Target, a colicin immunity protein from Escherichia: MEQVNKFTDMIASFILTFRSTDDFDNELISTLYKTLEDIQILYCDTNVIDKEIAYGLFVLHDNLRGAILSWTNEDKILISEISSRIDRYIEKIFLS

Starting nanobody (VHH): DVQLVESGGGLVQPGGSLRLSCAASESIANVFYMAWYRQGPGEQRELVAVIYNSGKTDYADSVKGRFTISRDNAKNMVYLLMSNLRPEDTAVYYCNRGPYGPWGQGTQVTVSS

Predicted complex (target, then binder):
Amino acid sequence: MEQVNKFTDMIASFILTFRSTDDFDNELISTLYKTLEDIQILYCDTNVIDKEIAYGLFVLHDNLRGAILSWTNEDKILISEISSRIDRYIEKIFLS
Amino acid sequence: DVQLVESGGGLVQPGGSLRLSCAASESIANVFYMAWYRQGPGEQRELVAVIYNSGKTDYADSVKGRFTISRDNAKNMVYLLMSNLRPEDTAVYYCNRGPYGPWGQGTQVTVSS
């Protein structure tokens, strides 16, 4: 499914960029939010999710949690806010 | 345990070519990505090339047009074809399975006249 591949590629690209720079790219974050919104819409009327989507969501959460635990100062506050917003998207994807 | 073993490194003249191989001990089908990194003397490890599960590829600007990453899922192999090599490509090259590893031990590439 093209949407599944687009999602998994986006998550992989985010993780690779995120680990390489320790910086935020506002364009990348905005694209990630839009992608999560699209996933929410794709699954909003079903109790079934593709394993690849579910794993991508796990990887995303896990890597953001790792960043929160390792970053300091004002960067930690910003990454915590991004992580919280992403966690709410993930909750909506699984529970809606 | 998943193990990655790189091979194919060596000494090559500027403008030359090498093909690096990465053998995985377990399936690489459906992993998020396989990647090649390199680390030059006194430098940090840098991403060189990535191949995503979809087959899409991406490259560092310094190697675009010269390097090609590919994979053979049936053989659990990842390759890096390096062409038009330059002295600045001298490094230890590492294969990596994302997002949670592992890494290989690396293979040395030396580009020297």
């Amino acid at each position: 499914m093209e949407q599944v591949n687009k999602f998994t590629d986006m998550i992989a690209s985010f993780i690779l960029t995120f680990r390489s720079t320790d910086d935020f790219d506002n364009e990348l974050i905005s694209t990630l939010y839009k992608t999560l919104e699209d996933i929410q819409i794709l699954y909003c009327d079903t109790n079934v999710i593709d394993k690849e989507i579910a794993y991508g969501l796990f990887v995303l959460h896990d890597n953001l949690r790792g960043a929160i635990l390792s970053w300091t100062n004002e960067d930690k506050i910003l990454i915590s806010e991004i992580s919280s917003r992403i966690d709410r998207y993930i909750e909506k994807i699984f529970l809606s | 345990d998943v193990q990655l073993v790189e091979s194919g490194g060596g000494l090559v003249q500027p403008g030359g070519s090498l093909r690096l191989s990465c053998a995985a001990s377990e399936s690489i089908a459906n992993v998020f990505y396989m990647a090649w990194y390199r680390q030059g003397p006194g430098e940090q490890r840098e991403l060189v090339a990535v191949i995503y599960n979809s087959g899409k590829t991406d490259y560092a600007d310094s190697v675009k047009g010269r390097f090609t990453i590919s994979r053979d899922n049936a053989k659990n192999m990842v390759y890096l074809l390096m062409s038009n090599l330059r002295p600045e490509d001298t490094a230890v090259y590492y294969c990596n399975r994302g997002p949670y590893g592992p890494w290989g031990q690396g293979t040395q590439v030396t580009v020297s006249s």

The site is a largely helical face of the target, with nonpolar Ile11, Ala12, Leu16 and Val59 among charged residues such as Asp9, Arg19 and Asp62. The nanobody reaches it through Phe32 and Tyr33 in CDR1, Val50, Tyr52 and Ser54 in CDR2, and Pro99 and Tyr100 in CDR3. Numbering is sequential along each chain and follows no antibody scheme. All structures and changes in binding here are computed, and none is measured. Each mutant is compared with the parent sequence, the best design up to that point.

Tyr100 to Asp, in CDR3, is disfavored by the calculation. The tyrosine lies against target Phe58, Val59 and Asp62 and hydrogen bonds to Asp62. Aspartate forms a salt bridge with target Arg19, but gives up the ring's packing and puts a negative charge near Asp62, which probably outweighs the new pairing. Binder Tyr52 also loses touch with target Asp9.

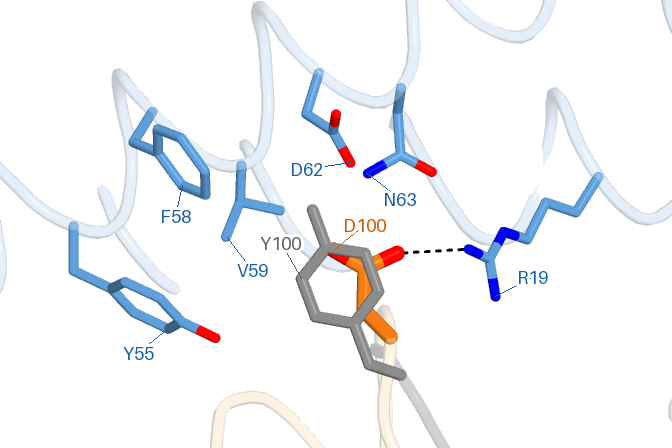
Tyr100 to Asp near target Arg19, Phe58, Val59 and Asp62, with the old side chain gray, the new one orange and target residues blue. In every panel, a dashed line is a polar contact in that particular model; some don't hold up in repeat predictions, and the text doesn't count them.

With Val50 to Leu, in CDR2, the nanobody is less likely to bind, by the model. Both side chains rest against target Leu16, so the contacts do not explain the drop.

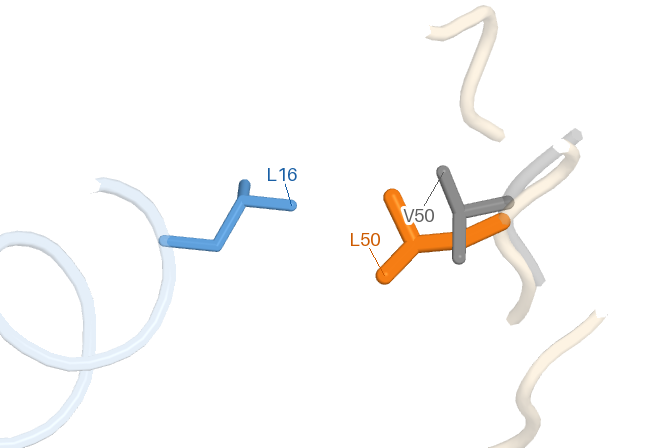
Val50 to Leu beside target Leu16.

Phe32 to Val together with Tyr52 to Ser is strongly disfavored by the calculation, which finds no reliable placement for the mutant. In the parent, Phe32 covers target Ile11, Ala12, Tyr55, Gly56 and Val59, while Tyr52 spans Asp9, Ala12, Ser13 and Leu16. Removing both rings plausibly leaves too little buried surface, though the blame cannot be divided.

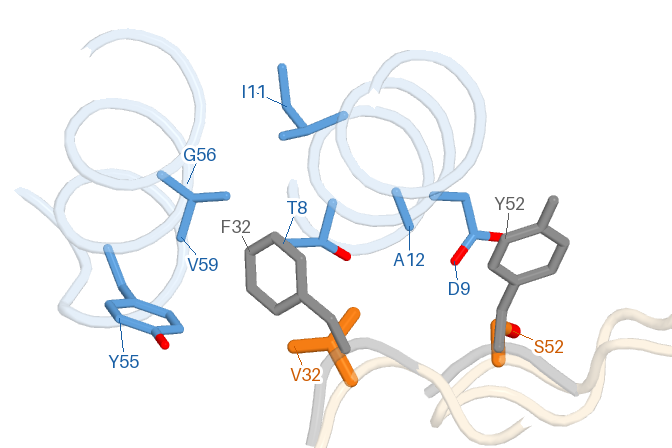
Phe32 to Val and Tyr52 to Ser, laid onto the parent's pose, near target Asp9, Ile11, Ala12 and Tyr55.

Val50 to Leu returns with Pro99 to Tyr, and the model makes this mutant far less likely to bind. Its position on the target is uncertain. Pro99 in CDR3 touches target Val59 and hydrogen bonds to Arg19 through its backbone. Since Leu50 alone costs less, Tyr99 probably adds to the damage, through bulk or lost loop rigidity.

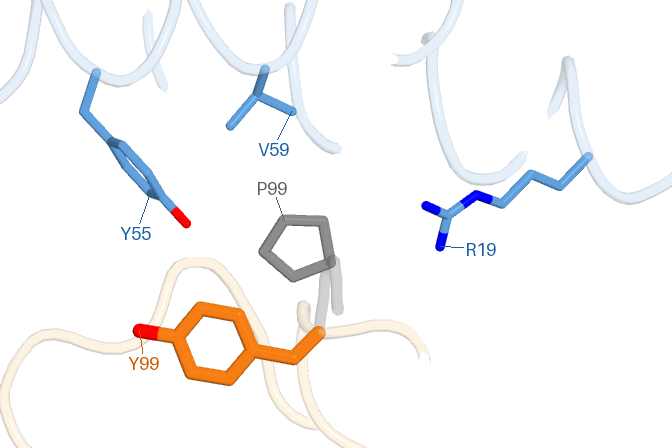
Pro99 to Tyr, laid onto the parent's pose, near target Arg19, Tyr55 and Val59.

The calculation strongly disfavors Tyr52 to Asp and settles on no dependable complex. A short carboxylate cannot cover the stretch from target Asp9 to Leu16 as the ring does, and it may also be repelled by Asp9.

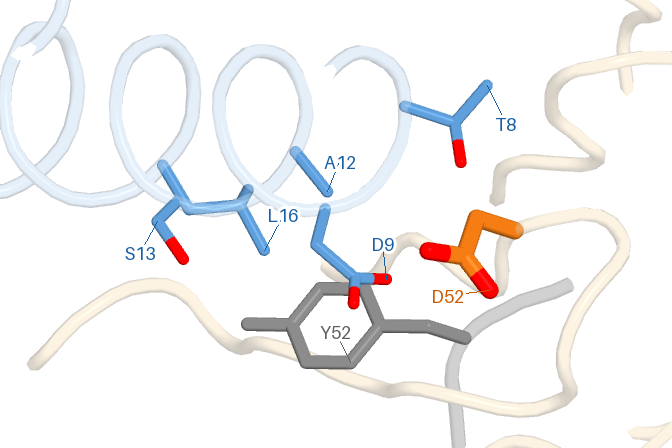
Tyr52 to Asp near target Asp9, Ala12, Ser13 and Leu16.

Phe32 to Trp with Asn53 to Arg is favored by the calculation. The larger indole keeps the phenylalanine's contacts and extends to target Thr8. Asn53 in CDR2 only grazes target Asp9 and Glu52, whereas arginine forms a salt bridge with Glu52 and hydrogen bonds to Asn5 and Thr8. Added packing and charge pairing could each contribute, and this mutant does not separate them. Both replacements enter the parent sequence.

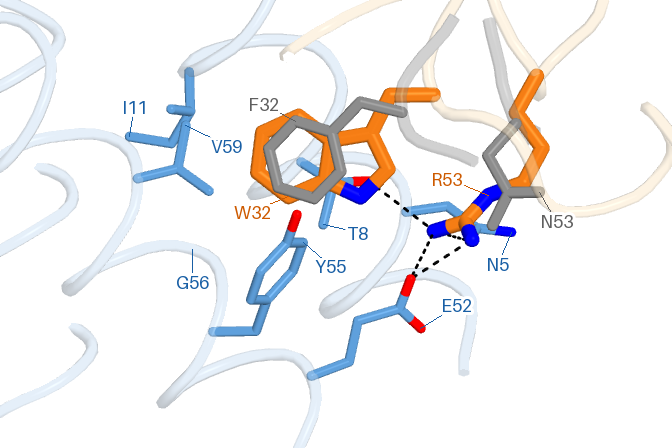
Phe32 to Trp and Asn53 to Arg among target Asn5, Thr8, Ile11, Glu52 and Tyr55.

Tyr33 to Phe with Ser54 to Gly leaves the mutant about as likely to bind, by the model. Phe33 stays against target Ala12 and Leu16 and adds Ile15, but lacks the tyrosine's hydrogen bond to Arg19. Gly54 gives up the serine's bond to target Asp9. Elsewhere, framework Tyr37 gains contact with target Leu16 and Arg19, including a hydrogen bond to the Leu16 backbone, while binder Tyr52 leaves Ser13. Gains and losses may cancel, and the parent is kept.

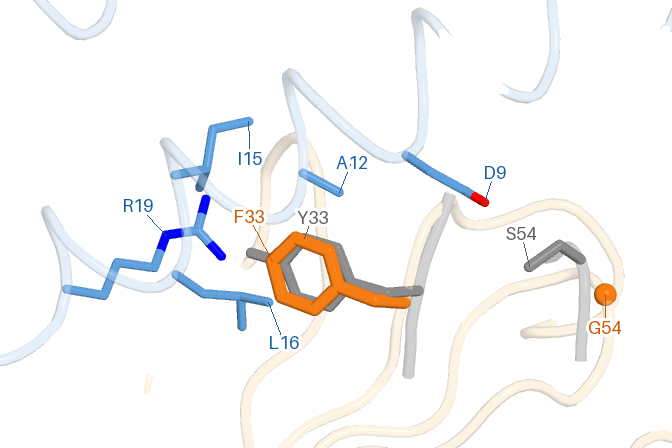
Tyr33 to Phe and Ser54 to Gly with target Asp9, Ala12, Ile15, Leu16 and Arg19.

Tyr52 to Val makes binding less likely, by the model. Valine retains contact with target Asp9 but loses Ala12, Ser13 and Leu16. A small nonpolar side chain apparently cannot match the ring's reach along this helix.

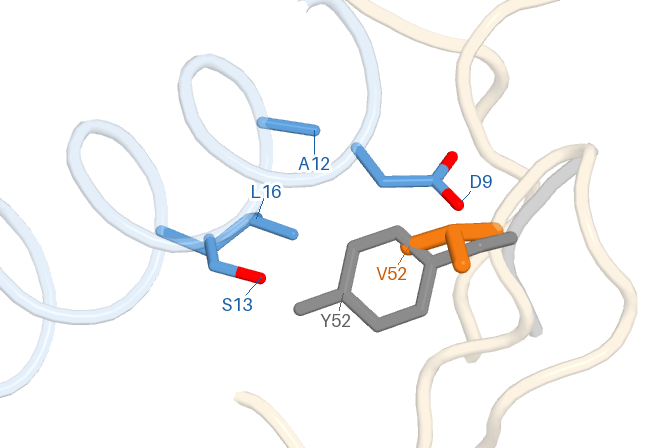
Tyr52 to Val near target Asp9, Ala12, Ser13 and Leu16.

The calculation favors Tyr33 to Gly, in CDR1. The tyrosine's packing against target Ala12 and Leu16 shrinks to a light touch, and its hydrogen bond to Arg19 disappears. Around it, binder Ala35 meets target Leu16, Tyr37 bonds to the Leu16 backbone, and Trp32 reaches target Glu52. In exchange, Trp32 leaves Val59, Tyr52 leaves Leu16, and Arg53 loses its bond to Asn5. Removing the ring may let the nanobody settle into a better overall fit. The Tyr37 bond is unlikely to be the whole reason, since it also appears in the neutral Phe33 mutant. Gly33 joins Trp32 and Arg53 in the parent sequence.

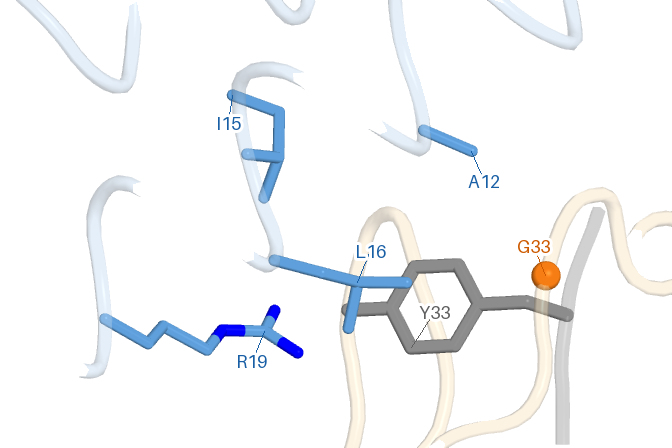
Tyr33 to Gly near target Ala12, Ile15, Leu16 and Arg19.

Val50 to Ile with Asp58 to Glu, both in CDR2, is neither favored nor disfavored by the calculation. Isoleucine keeps the contact with target Leu16, and either acid only brushes Ser13. Isoleucine shares valine's branching near the backbone, which leucine lacks, so shape may matter here, although Leu50 is seen only in an earlier parent. Neither replacement is kept.

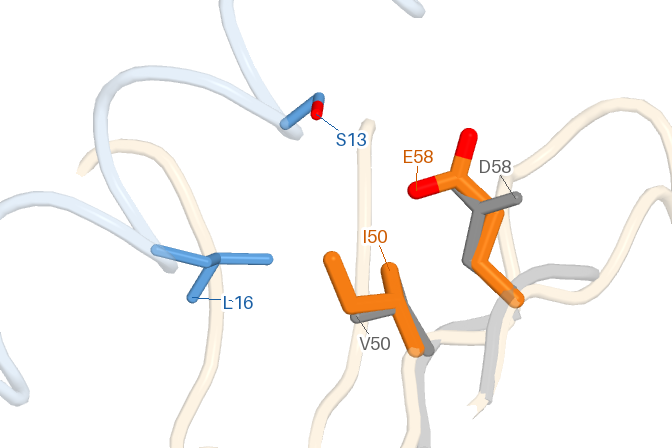
Val50 to Ile and Asp58 to Glu with target Ser13 and Leu16.

By the model, Tyr52 to Ile is less likely to bind. In this parent the tyrosine lies along target Asp9, Ala12 and Ser13 and hydrogen bonds to Ser13. Isoleucine holds Asp9 and Ala12 but loses Ser13 altogether, again suggesting that aliphatic bulk is a poor substitute for the long, polar-tipped ring.

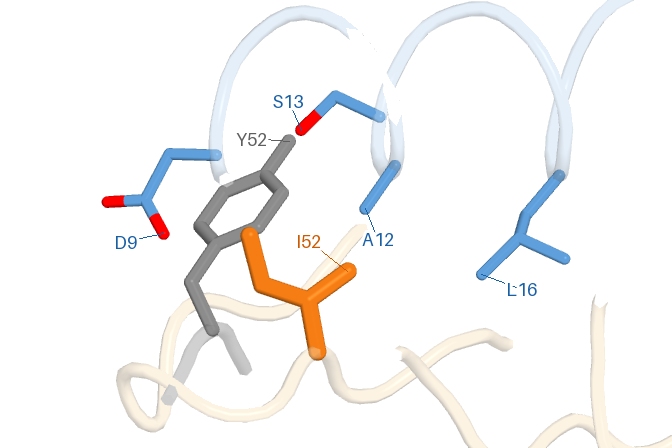
Tyr52 to Ile near target Asp9, Ala12, Ser13 and Leu16.

Ser54 to Val makes little difference to the calculation. A hydrogen bond to target Asp9 is traded for packing against Asn5. Together with the earlier Gly54 mutant, this suggests that the bond is dispensable. The parent retains serine.

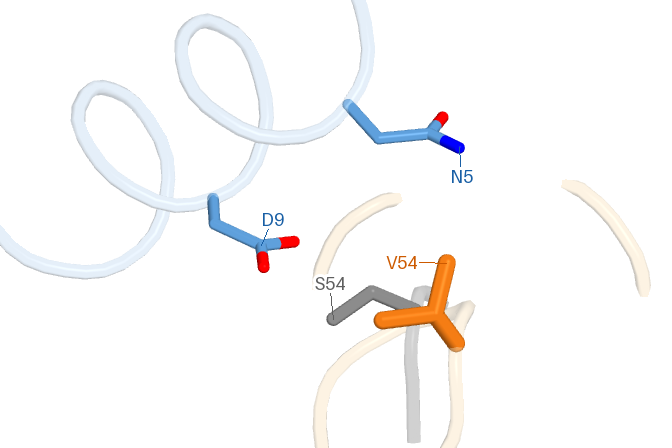
Ser54 to Val beside target Asn5 and Asp9.

Trp32 to Leu combined with Ser54 to Trp is much less likely to bind, by the model, and no trustworthy arrangement emerges. The parent's Trp32 contacts target Thr8, Ile11, Glu52, Tyr55 and Gly56 and hydrogen bonds to Glu52. Leucine offers neither that broad face nor a side-chain donor, while tryptophan at 54 may crowd the area around target Asp9. Either could be responsible.

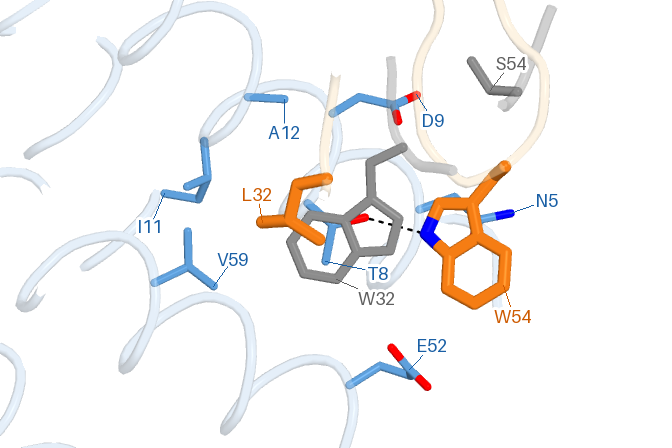
Trp32 to Leu and Ser54 to Trp near target Asn5, Thr8, Asp9, Ile11 and Glu52.

For Gly33 to Ala, the calculation is essentially unchanged. Alanine, like glycine, only skims target Ala12 and Leu16, and framework Leu47 shifts from target Thr17 to Leu16. A methyl group seems to fit, so the earlier gain probably reflects small size more than glycine's flexibility. Gly33 stays.

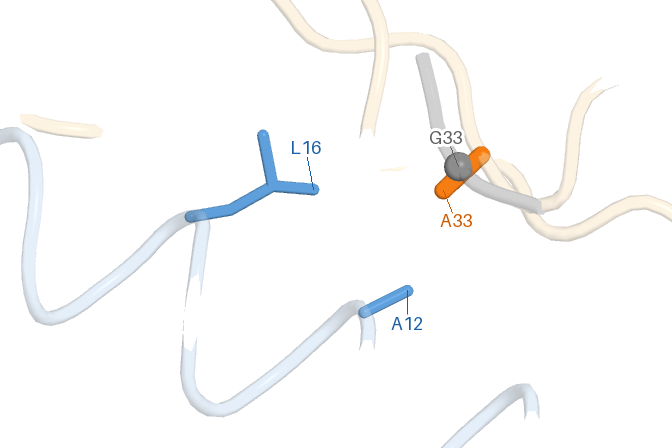
Gly33 to Ala beside target Ala12 and Leu16.

Tyr52 to Leu with Arg53 to Thr is heavily disfavored by the calculation. Leucine touches only target Asp9, and threonine makes no lasting contact in place of the salt bridge to target Glu52. The losses spread: binder Trp32 drops its hydrogen bond to Glu52, and Tyr37 and Val50 no longer press against target Leu16. The paired changes seem to loosen the wider interface.

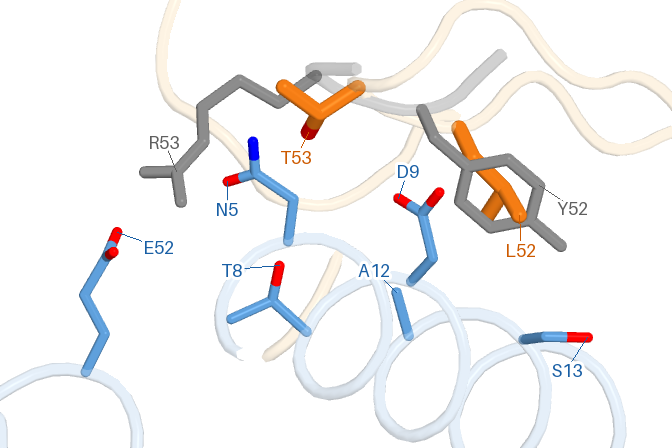
Tyr52 to Leu and Arg53 to Thr near target Asp9, Ala12, Ser13 and Glu52.

The model rates Asp58 to Glu with Arg97 to Lys about as likely to bind as the parent, which is kept. Binder position 58 remains at the fringe, near target Ser13. Position 97 in CDR3 hydrogen bonds to target Arg19 through its backbone, which lysine supplies equally well. Both replacements also conserve charge.

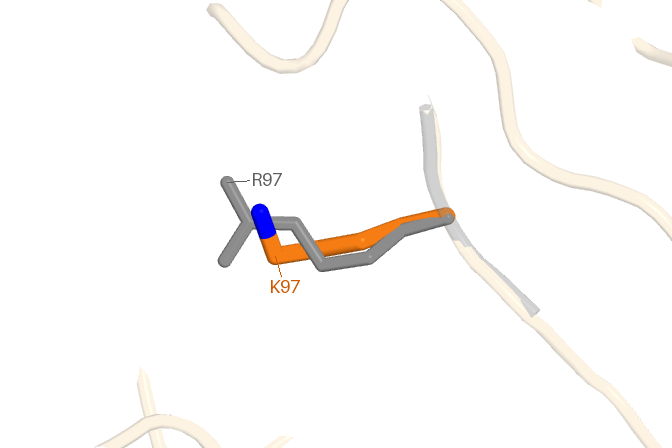
Arg97 to Lys, with no target residue close enough to be drawn.

Arg53 to Ser is far less likely to bind, by the model. Serine makes only faint contact with target Thr8 and Asp9, and the salt bridge to target Glu52 is gone. This single replacement isolates the importance of Arg53 in this parent. With the Thr53 mutant and the earlier gain over Asn53, it suggests that a long, positive side chain suits this spot better than a short polar one.

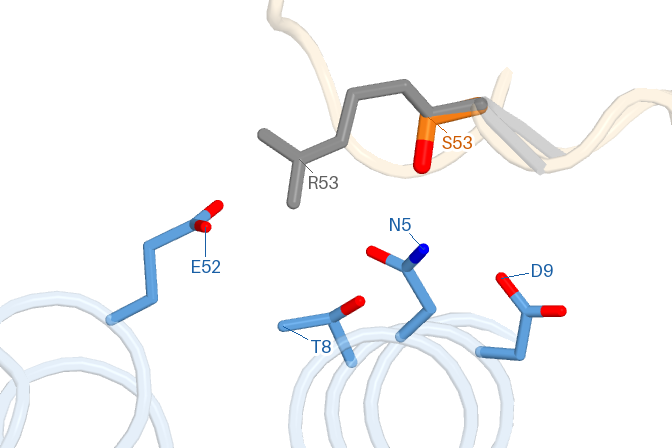
Arg53 to Ser near target Asn5, Thr8, Asp9 and Glu52.

The best design carries Phe32 to Trp, Tyr33 to Gly and Asn53 to Arg. By the model it is far more likely to bind than the starting nanobody, though confidence in its predicted interface is only moderate.

Final sequence: DVQLVESGGGLVQPGGSLRLSCAASESIANVWGMAWYRQGPGEQRELVAVIYRSGKTDYADSVKGRFTISRDNAKNMVYLLMSNLRPEDTAVYYCNRGPYGPWGQGTQVTVSS

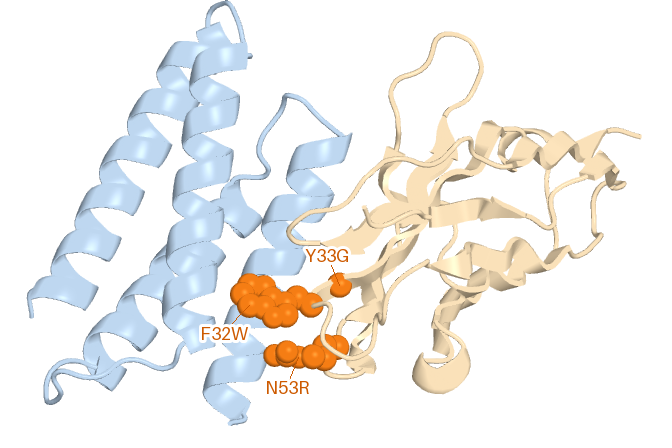
The whole final complex, with the target pale blue, the nanobody pale orange and side chains that differ from the start as orange spheres.

Against this target, the predictions favor a large aromatic at binder position 32, spread over target Thr8, Ile11, Tyr55 and Gly56, and arginine at 53, paired with target Glu52. They favor tyrosine at 52 along the helix bearing Asp9, Ala12 and Ser13, and at 100 beside Val59 and Asp62. Position 33 does best with glycine or alanine, while binder Ala35, Tyr37 and Val50 cover target Leu16. Pro99 appears worth keeping, and it joins binder Asn96, Arg97 and Trp103 in engaging target Arg19. There is latitude for small residues at 54, isoleucine at 50 and charge-conserving replacements at 58 and 97.

The predictions argue against aspartate at 52 or 100, both near acidic target residues, and against aliphatic side chains at 52, short polar ones at 53 and leucine at 50. Smaller aliphatic residues at 32 and bulky rings at 54 or 99 also look risky, although that evidence comes only from paired replacements.